Scientist: How does a small protein cover a patch of oily side chains that has an exposed strand edge on one side and charged groups around its rim? That is the problem posed by this histidine kinase/HSP90-like ATPase domain-containing protein from an Acidobacteriota bacterium.

The target sequence is: MASEMPQGSGDLHLELTVPCDERFSALLSDVSRRMAAYVGYADADAVAATVVEASAGLLTRNPPAGYTSLDLTFAARGRDMEILLRYRRRRRSGRSTPSDIRERLCGCGEGGAPVDAMRQVMAGVECGCEDGVEFCRMTRRLPDAPA

The starting minibinder, 66 residues long, is: RRLRAHHIDVFFRISEDGSEARATFEFEYRDRDGRRRRGEIVFRLRPADLEFALRIVLSRIEEVLQ

In silico complex, binder last:
Amino acid sequence: MASEMPQGSGDLHLELTVPCDERFSALLSDVSRRMAAYVGYADADAVAATVVEASAGLLTRNPPAGYTSLDLTFAARGRDMEILLRYRRRRRSGRSTPSDIRERLCGCGEGGAPVDAMRQVMAGVECGCEDGVEFCRMTRRLPDAPA
Amino acid sequence: RRLRAHHIDVFFRISEDGSEARATFEFEYRDRDGRRRRGEIVFRLRPADLEFALRIVLSRIEEVLQ
């Protein structure tokens, strides 16, 4: 019998860190899809597509100096879902200048701004920097059961 | 471009209070410039969910590292 889905009553917290290489976006997408489905979001494929769109700009071949990985945190509590993307700084080897996640998601990439597509799926999209850690936070309130 | 898959080491750790598990997958791959790089994938989640993390990584990692 299949045993691939986590057990849970609705609350969930999972953190996943991958190297800054675009080939790992599929892993981030698969995790996000499974987590969204687990917490009851009916359109888990849309969540996964949003994660692909966001991560493609952040998992470039030329990561910011000093940042070697991207962290995805998936959290759900009650009907609120949050996906948080952050660059992870590796060991300090010298002074580094982080890239702005906002620039990569809001208009720095080829083919348009990923943030616009993300907002079509996720009700809240916030990009910023806290204590030198750049992040993009995406939130959505899950709907009640269909009538 | 291609990655060459290398030896993948898997390490598990459970926090002292038992509330969190960490699964680390360590490997080597070549980046697009041909340099060897050490990479890692790290999950942090409930211990009950470790099998889920392992299945996802194993189902994707060979494709990702090819």
């Amino acid at each position: 019998m299949a045993s691939e889905m986590p057990q849970g009553s609705g609350d969930l917290h999972l953190e996943l860190t991958v190297p800054c290489d675009e080939r790992f976006s599929a892993l981030l997408s698969d995790v996000s899809r499974r987590m969204a489905a687990y917490v009851g979001y009916a359109d888990a494929d849309a969540v996964a597509a949003t994660v692909v769109e966001a991560s493609a700009g952040l998992l470039t071949r030329n990561p910011p100096a000093g940042y070697t990985s991207l962290d995805l945190t998936f959290a759900a509590r009650g009907r609120d879902m949050e996906i948080l993307l952050r660059y992870r700084r590796r060991r300090r080897s010298g002074r580094s200048t982080p890239s702005d996640i906002r620039e990569r998601l809001c208009g720095c990439g080829e083919g348009g701004a990923p943030v616009d597509a993300m907002r079509q799926v996720m009700a809240g999209v916030e990009c910023g920097c806290e204590d030198g850690v750049e992040f993009c936070r995406m939130t959505r309130r899950l709907p009640d059961a269909p009538a | 471009r291609r990655l060459r898959a290398h030896h993948i080491d898997v390490f598990f750790r459970i926090s002292e209070d038992g509330s969190e598990a960490r699964a680390t997958f360590e490997f080597e791959y070549r980046d697009r410039d041909g340099r060897r790089r050490r990479g890692e994938i790290v999950f942090r989640l409930r211990p009950a969910d470790l099998e889920f993390a392992l299945r996802i990584v194993l189902s994707r990692i060979e494709e990702v590292l090819q």

Colleague: Every structure and binding outcome here comes from prediction, with nothing measured. In the starting model, the binder's third strand pairs with the target's strand at Glu15 and Thr17. The binder's helix lies against the target's helical face, which runs from Arg23 to Tyr38. Each variant is compared with the current lead, initially this design.

Scientist: What happens with Arg2→Val in the binder's opening loop and Arg37→His in its third strand?

Colleague: Predicted binding is unchanged. Neither position touches the target consistently, before or after, so these charges seem dispensable. Elsewhere, the binder's Arg46 and Val64 gain hydrogen bonds to the target's Asp11 and Arg23, without evident benefit. We keep the starting design.

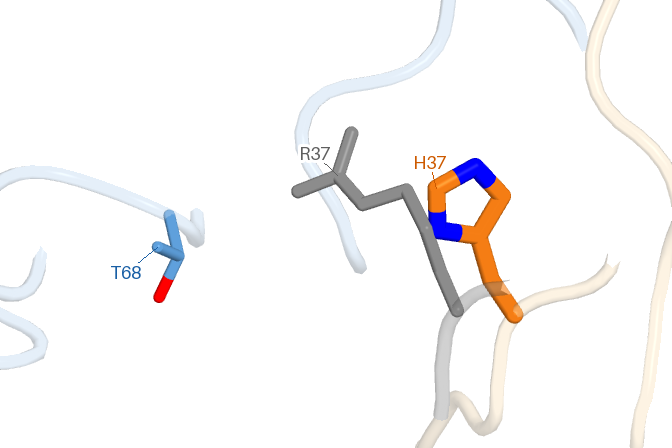
Arg37→His is shown near the target's Thr68, with the old side chain gray, the new one orange and target residues blue. Throughout, dashed lines are the polar contacts of just the one model drawn; the discussion ignores those that don't recur across predictions.

Scientist: And Arg44→Met in the third strand, together with Leu65→Lys in the helix?

Colleague: That variant scores below the current lead, and the binder settles into a different pose. Arg44 lies against the target's Glu15, making a salt bridge and a backbone hydrogen bond, while Leu65 grazes the target's Phe24. Neither replacement holds a contact. Losing the charge pair could matter, as could putting lysine beside an aromatic ring, but the two effects can't be separated.

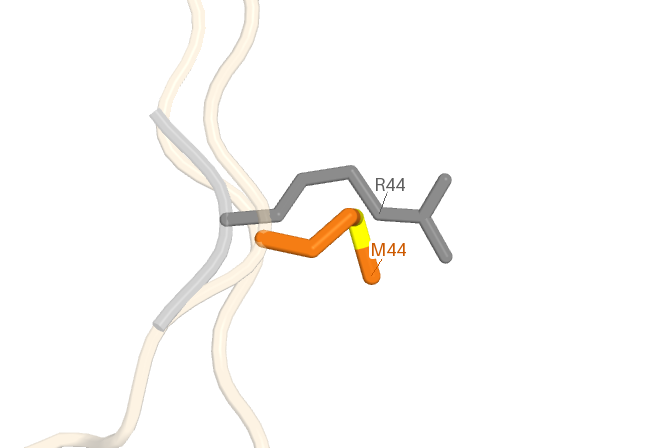
Arg44→Met is shown with the old binder laid onto the new pose and no target residue close enough to draw.

Scientist: What about Glu40→Tyr and Ile41→Phe, neighbors in the third strand?

Colleague: Predicted binding is greatly reduced. Tyr40 rests on the target's Thr17, which the glutamate only brushes. Phe41 keeps isoleucine's contacts with the target's Val18, Phe24 and Leu27, and also reaches Leu16. Touching more is no guarantee of fitting better. The ring may be the wrong shape for that hydrophobic spot, though either substitution could be responsible.

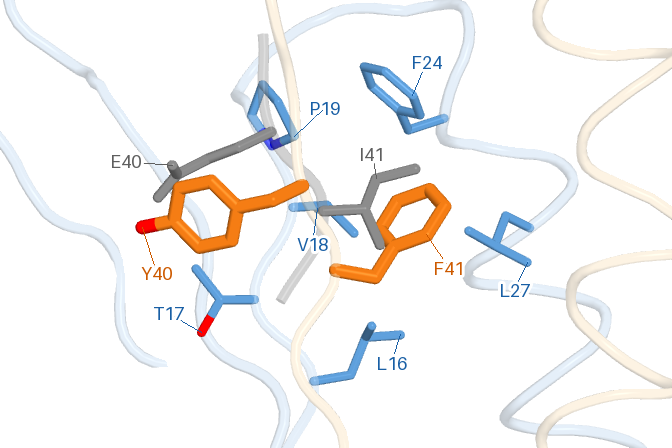
Ile41→Phe and Glu40→Tyr are shown with the target's Leu16, Thr17, Val18, Pro19, Phe24 and Leu27.

Scientist: How does Arg32→Tyr fare, in a binder loop?

Colleague: It scores level with the current lead. Arg32 forms a salt bridge with the target's Glu22 but also sits against the like-charged Arg61. Tyrosine keeps the contact with Arg61 and removes both the attraction and the repulsion, which may roughly cancel.

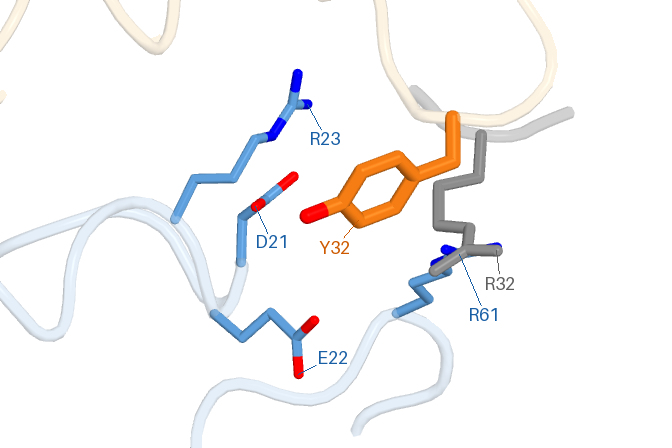
Arg32→Tyr is shown with the target's Asp21, Glu22, Arg23 and Arg61.

Scientist: What does Glu40→Pro do by itself?

Colleague: Predicted binding holds steady. Like glutamate, proline only skims the target's Thr17, Val18 and Pro19, while the binder's Tyr29 now settles against Pro19. Proline often disrupts strands, so its acceptance suggests that the interface asks little of this position.

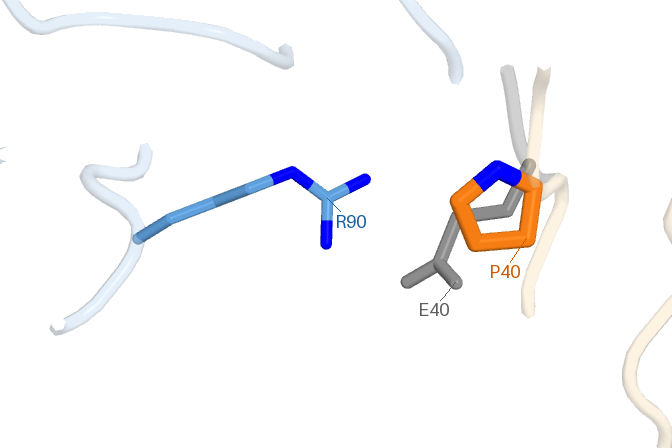
Glu40→Pro is shown with the target's Arg90.

Scientist: And Tyr29→Phe, in the binder's second strand?

Colleague: The variant performs about the same in silico. Tyrosine lightly touches the target's Pro19 and Asp21, whereas phenylalanine sits more fully against both and against Arg23. The binder's Phe27 also reaches Pro19, but its Arg32 loses the salt bridge to Glu22. The hydroxyl appears unnecessary, though removing it brings no net gain.

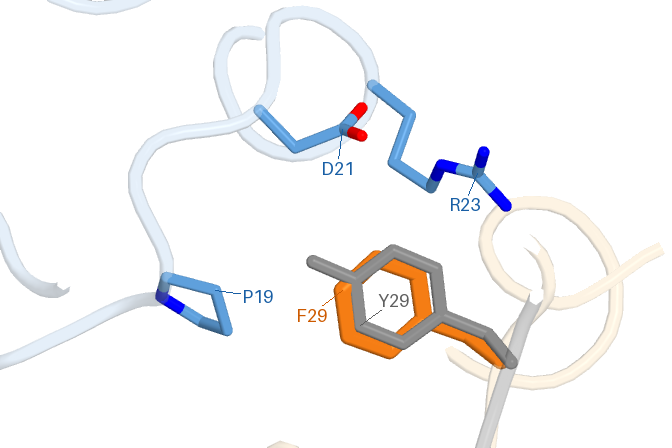
Tyr29→Phe is shown with the target's Pro19, Asp21 and Arg23.

Scientist: Suppose we combine Arg30→Val in that strand with Asp49→Asn in the loop before the helix?

Colleague: Predicted binding is essentially unchanged. Arg30 only grazes the target's Arg23, while Val30 hydrogen-bonds to it through the backbone, which needs no particular side chain. Asn49 keeps aspartate's faint contact with the target's Leu12 and loses the one with Pro6. We still have the starting design as the current lead.

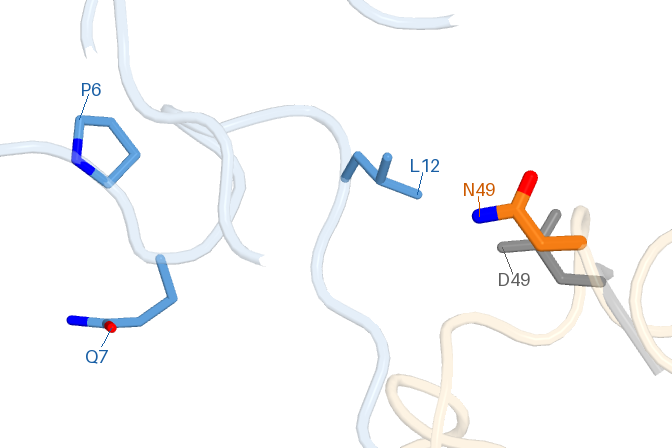
Asp49→Asn is shown with the target's Pro6, Gln7 and Leu12.

Scientist: What comes of Phe52→Gln, in the binder's helix?

Colleague: It scores far below the current lead. Phe52 nestles against the target's Pro6, Arg34 and Met35, whereas glutamine just brushes Arg34. A broad ring can cover methionine and the hydrocarbon stem of arginine, and a polar amide probably cannot replace that surface. A new hydrogen bond from the binder's Arg46 to the backbone of the target's Asp11 doesn't compensate.

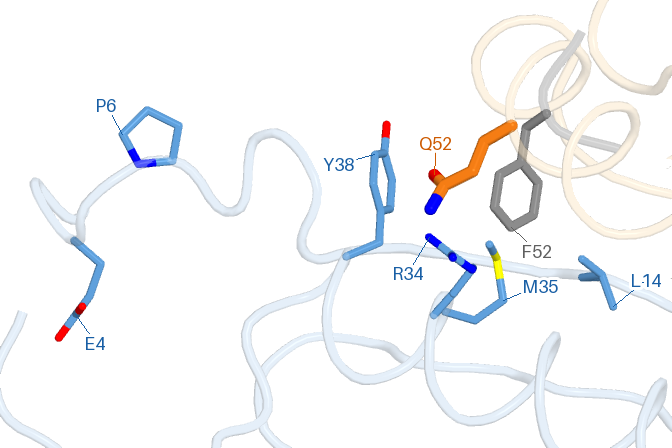
Phe52→Gln is shown with the target's Glu4, Pro6, Leu14, Arg34, Met35 and Tyr38.

Scientist: How about Leu3→Glu in the opening loop, with Val42→Ile in the third strand?

Colleague: Predicted binding is improved, and this becomes the current lead. Position 3 has no lasting target contact in either form, and Ile42 keeps valine's backbone hydrogen bond with the target's Thr17. Elsewhere, the binder's Val64 gains a backbone hydrogen bond to the target's Arg23, and the Arg32 salt bridge to Glu22 disappears. Both shifts also occur in variants that make no difference, so the contacts don't explain the gain. Neither substitution can take sole credit.

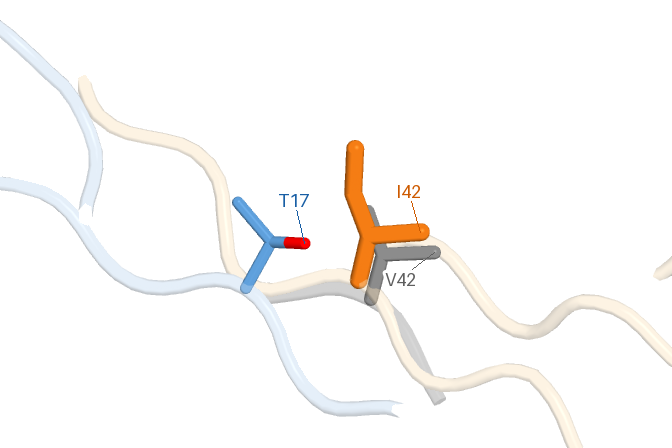
Val42→Ile is shown with the target's Thr17.

Scientist: With those carried forward, what does Val64→Ile do near the end of the helix?

Colleague: It outperforms the current lead in silico and takes its place. Isoleucine retains the backbone hydrogen bond to the target's Arg23 and the contact with Phe24, though it no longer packs against Arg23. Farther along the helix, the binder's Ile56 now meets the target's Asp30. The extra carbon may fit better against Phe24 and subtly adjust how the helix sits.

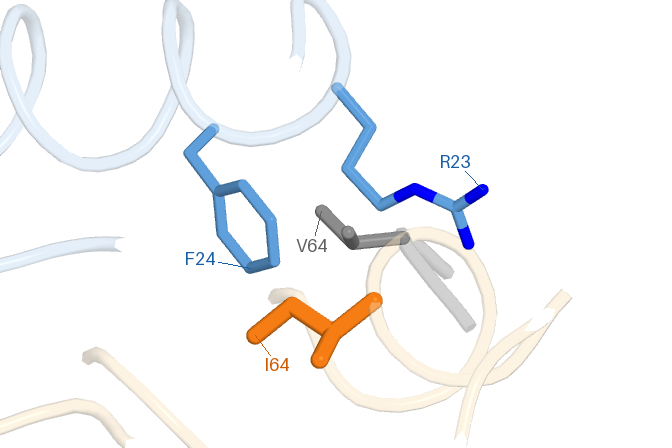
Val64→Ile is shown with the target's Arg23 and Phe24.

Scientist: Back in the loop, what about Arg32→Ser?

Colleague: Predicted binding stays much the same. In the current lead, Arg32 rests on the target's Thr60 and hydrogen-bonds to its backbone. Serine gives that up and merely grazes Arg61. Since tyrosine is tolerated too, this loop position probably contributes little.

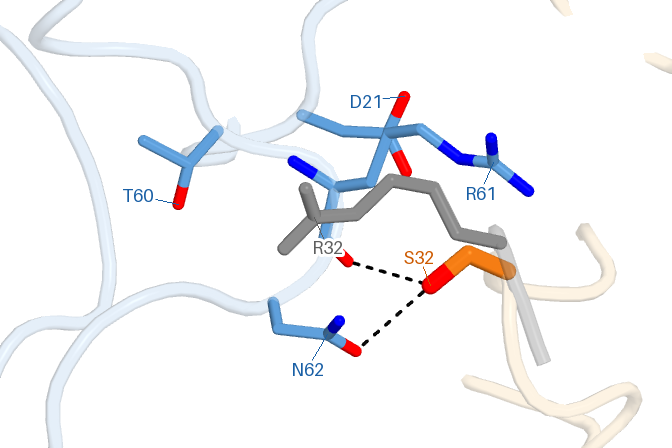
Arg32→Ser is shown with the target's Asp21, Thr60, Arg61 and Asn62.

Scientist: And Asp49→His?

Colleague: It scores on a par with the current lead. Aspartate lightly touches the target's Leu12 and Tyr38, while histidine lies against Tyr38. The binder's Arg46 also gains a hydrogen bond to the backbone of the target's Asp11. Ring-to-ring contact can be favorable, but here it may be too peripheral to matter.

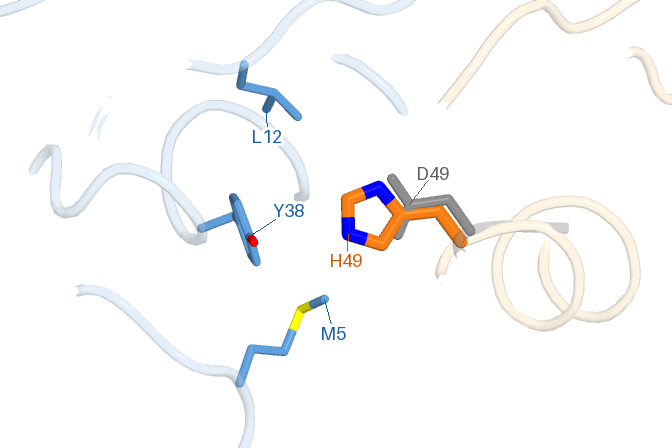
Asp49→His is shown with the target's Met5, Leu12 and Tyr38.

Scientist: What is the effect of Ala53→Val, within the helix?

Colleague: Predicted binding is reduced. Neither residue keeps a contact with the target, so the effect looks indirect. The binder's Ile56 leaves the target's Leu27 and Asp30 and meets Arg34, while its Ile64 picks up Leu27. Valine is bulkier and less suited to helices than alanine, so it may disturb the seating of this one. Ala53 stays.

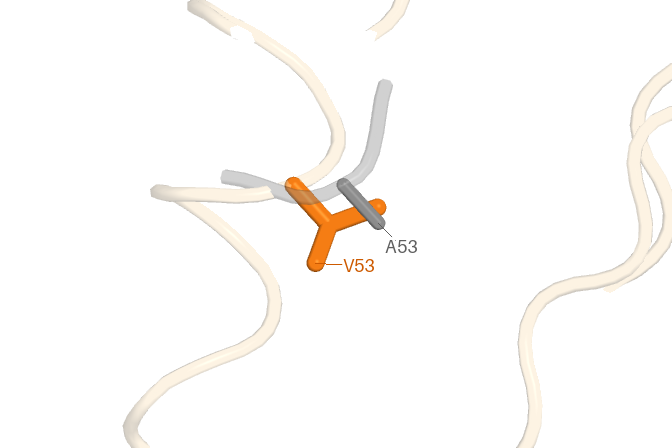
Ala53→Val is shown with no target residue close enough to draw.

Scientist: How does Asp31→Ser do, in the second strand?

Colleague: It scores neither above nor below the current lead. Both side chains only skim the target's Asp21 and Arg23, so the negative charge seems to offer little. The binder's Phe52 adds a contact with the target's Leu14, with no apparent advantage.

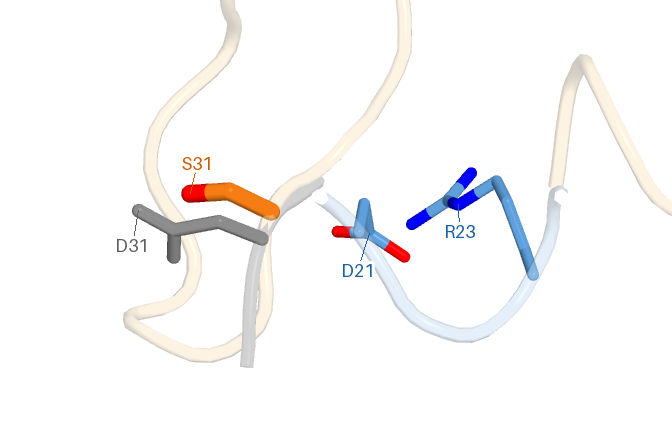
Asp31→Ser is shown with the target's Asp21 and Arg23.

Scientist: What about Phe43→Pro, in the third strand?

Colleague: That variant underperforms badly in silico, and the pose changes. Phe43 sits against the target's Leu16 and Val31, linking the paired strand to the helical face, while proline makes no lasting contact. It removes the ring and a backbone NH, and it constrains the chain between Ile42 and Arg44, which both pair with the target. Lost packing and a distorted strand are each plausible causes.

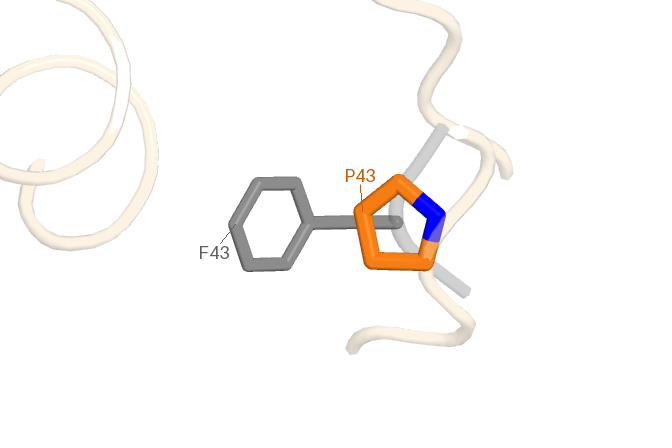
Phe43→Pro is shown with the old binder laid onto the new pose and no target residue close enough to draw.

Scientist: And Ile41→Val combined with Ala53→Val?

Colleague: Predicted binding is sharply reduced. Val41 keeps isoleucine's contacts with the target's Phe24 and Leu27 and adds Val18, while Val53 grazes Met35. However, the binder's Tyr29, Phe52 and Ile56 lose their contacts with Arg23, Met35 and Leu27, respectively, and Ile56 meets Arg34. Ala53→Val is already unfavorable alone, so this pair doesn't establish what position 41 contributes.

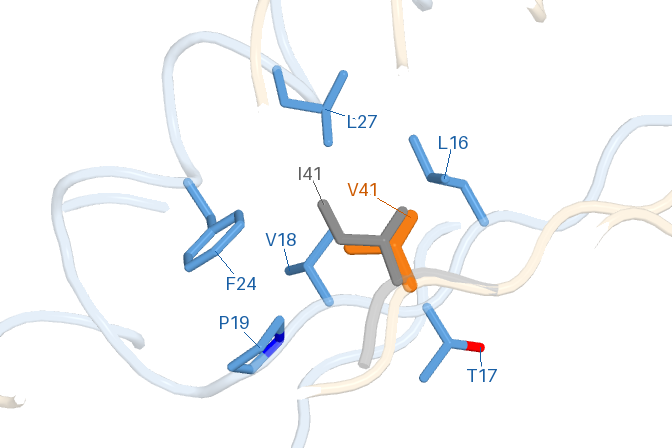
Ile41→Val, from the paired variant, is shown with the target's Leu16, Thr17, Val18, Pro19, Phe24 and Leu27.

Scientist: Then what does Ile41→Val do alone?

Colleague: It scores far below the current lead, so this substitution is enough to cause a large predicted loss. Valine again touches the target's Val18, Phe24 and Leu27, but the binder's Ile56 slips off Leu27 and Val31 toward Arg34. One missing carbon may loosen the hydrophobic cluster shared by strand and helix. Since the variant containing Phe41 also does poorly, the site seems to need a close match in size and shape.

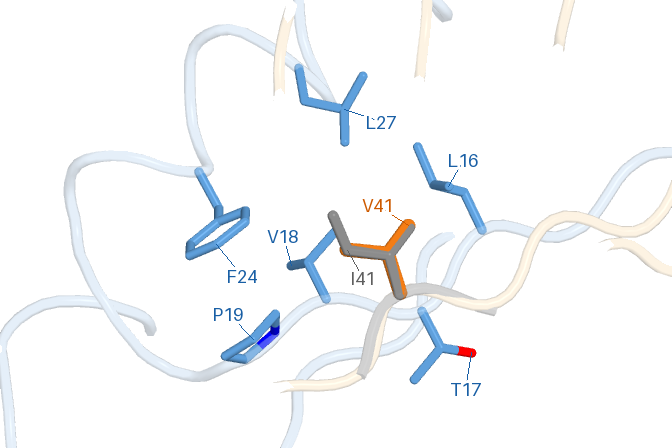
Ile41→Val is shown as a single substitution with the target's Leu16, Thr17, Val18, Pro19, Phe24 and Leu27.

Scientist: Which design comes out best overall?

Colleague: The one carrying Leu3→Glu, Val42→Ile and Val64→Ile. It scores far above the starting design, and its interface is predicted with confidence.

Its sequence is: RRERAHHIDVFFRISEDGSEARATFEFEYRDRDGRRRRGEIIFRLRPADLEFALRIVLSRIEEILQ

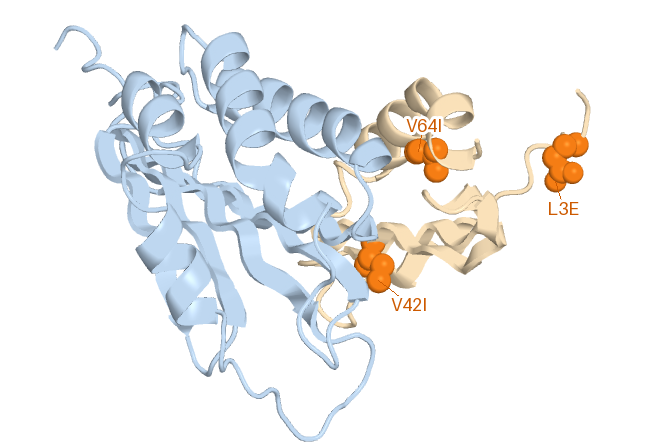
The whole final complex is shown with the target pale blue, the binder pale orange and the side chains that differ from the start as orange spheres.

Scientist: So what does this target want from a binder?

Colleague: The predictions favor a paired strand supported by closely fitted hydrophobic side chains. The binder's Ile42 and Arg44 make backbone hydrogen bonds with the target's Thr17 and Glu15. Along that strand, the models prefer isoleucine at 41, against Phe24 and Leu27, and phenylalanine at 43, against Leu16 and Val31.

On the binder's helix, they favor a large nonpolar residue such as Phe52 over the target's Val31, Arg34 and Met35, a small alanine at 53, and isoleucine at 64 beside Phe24. The binder's Ile56 on Leu27 and Val31, and its Arg60 salt bridge to Asp30, complete the modelled interface, though neither position is varied. Binder positions 29, 31, 32, 40 and 49 accept the single substitutions tried, with no predicted gain.

The predictions argue against shrinking Ile41, making position 52 polar, putting proline at 43 or putting valine at 53. They also disfavor aromatics at 40 and 41 together, and Met44 combined with Lys65. Above all, they favor preserving the fit of the hydrophobic center over adding contacts at the rim.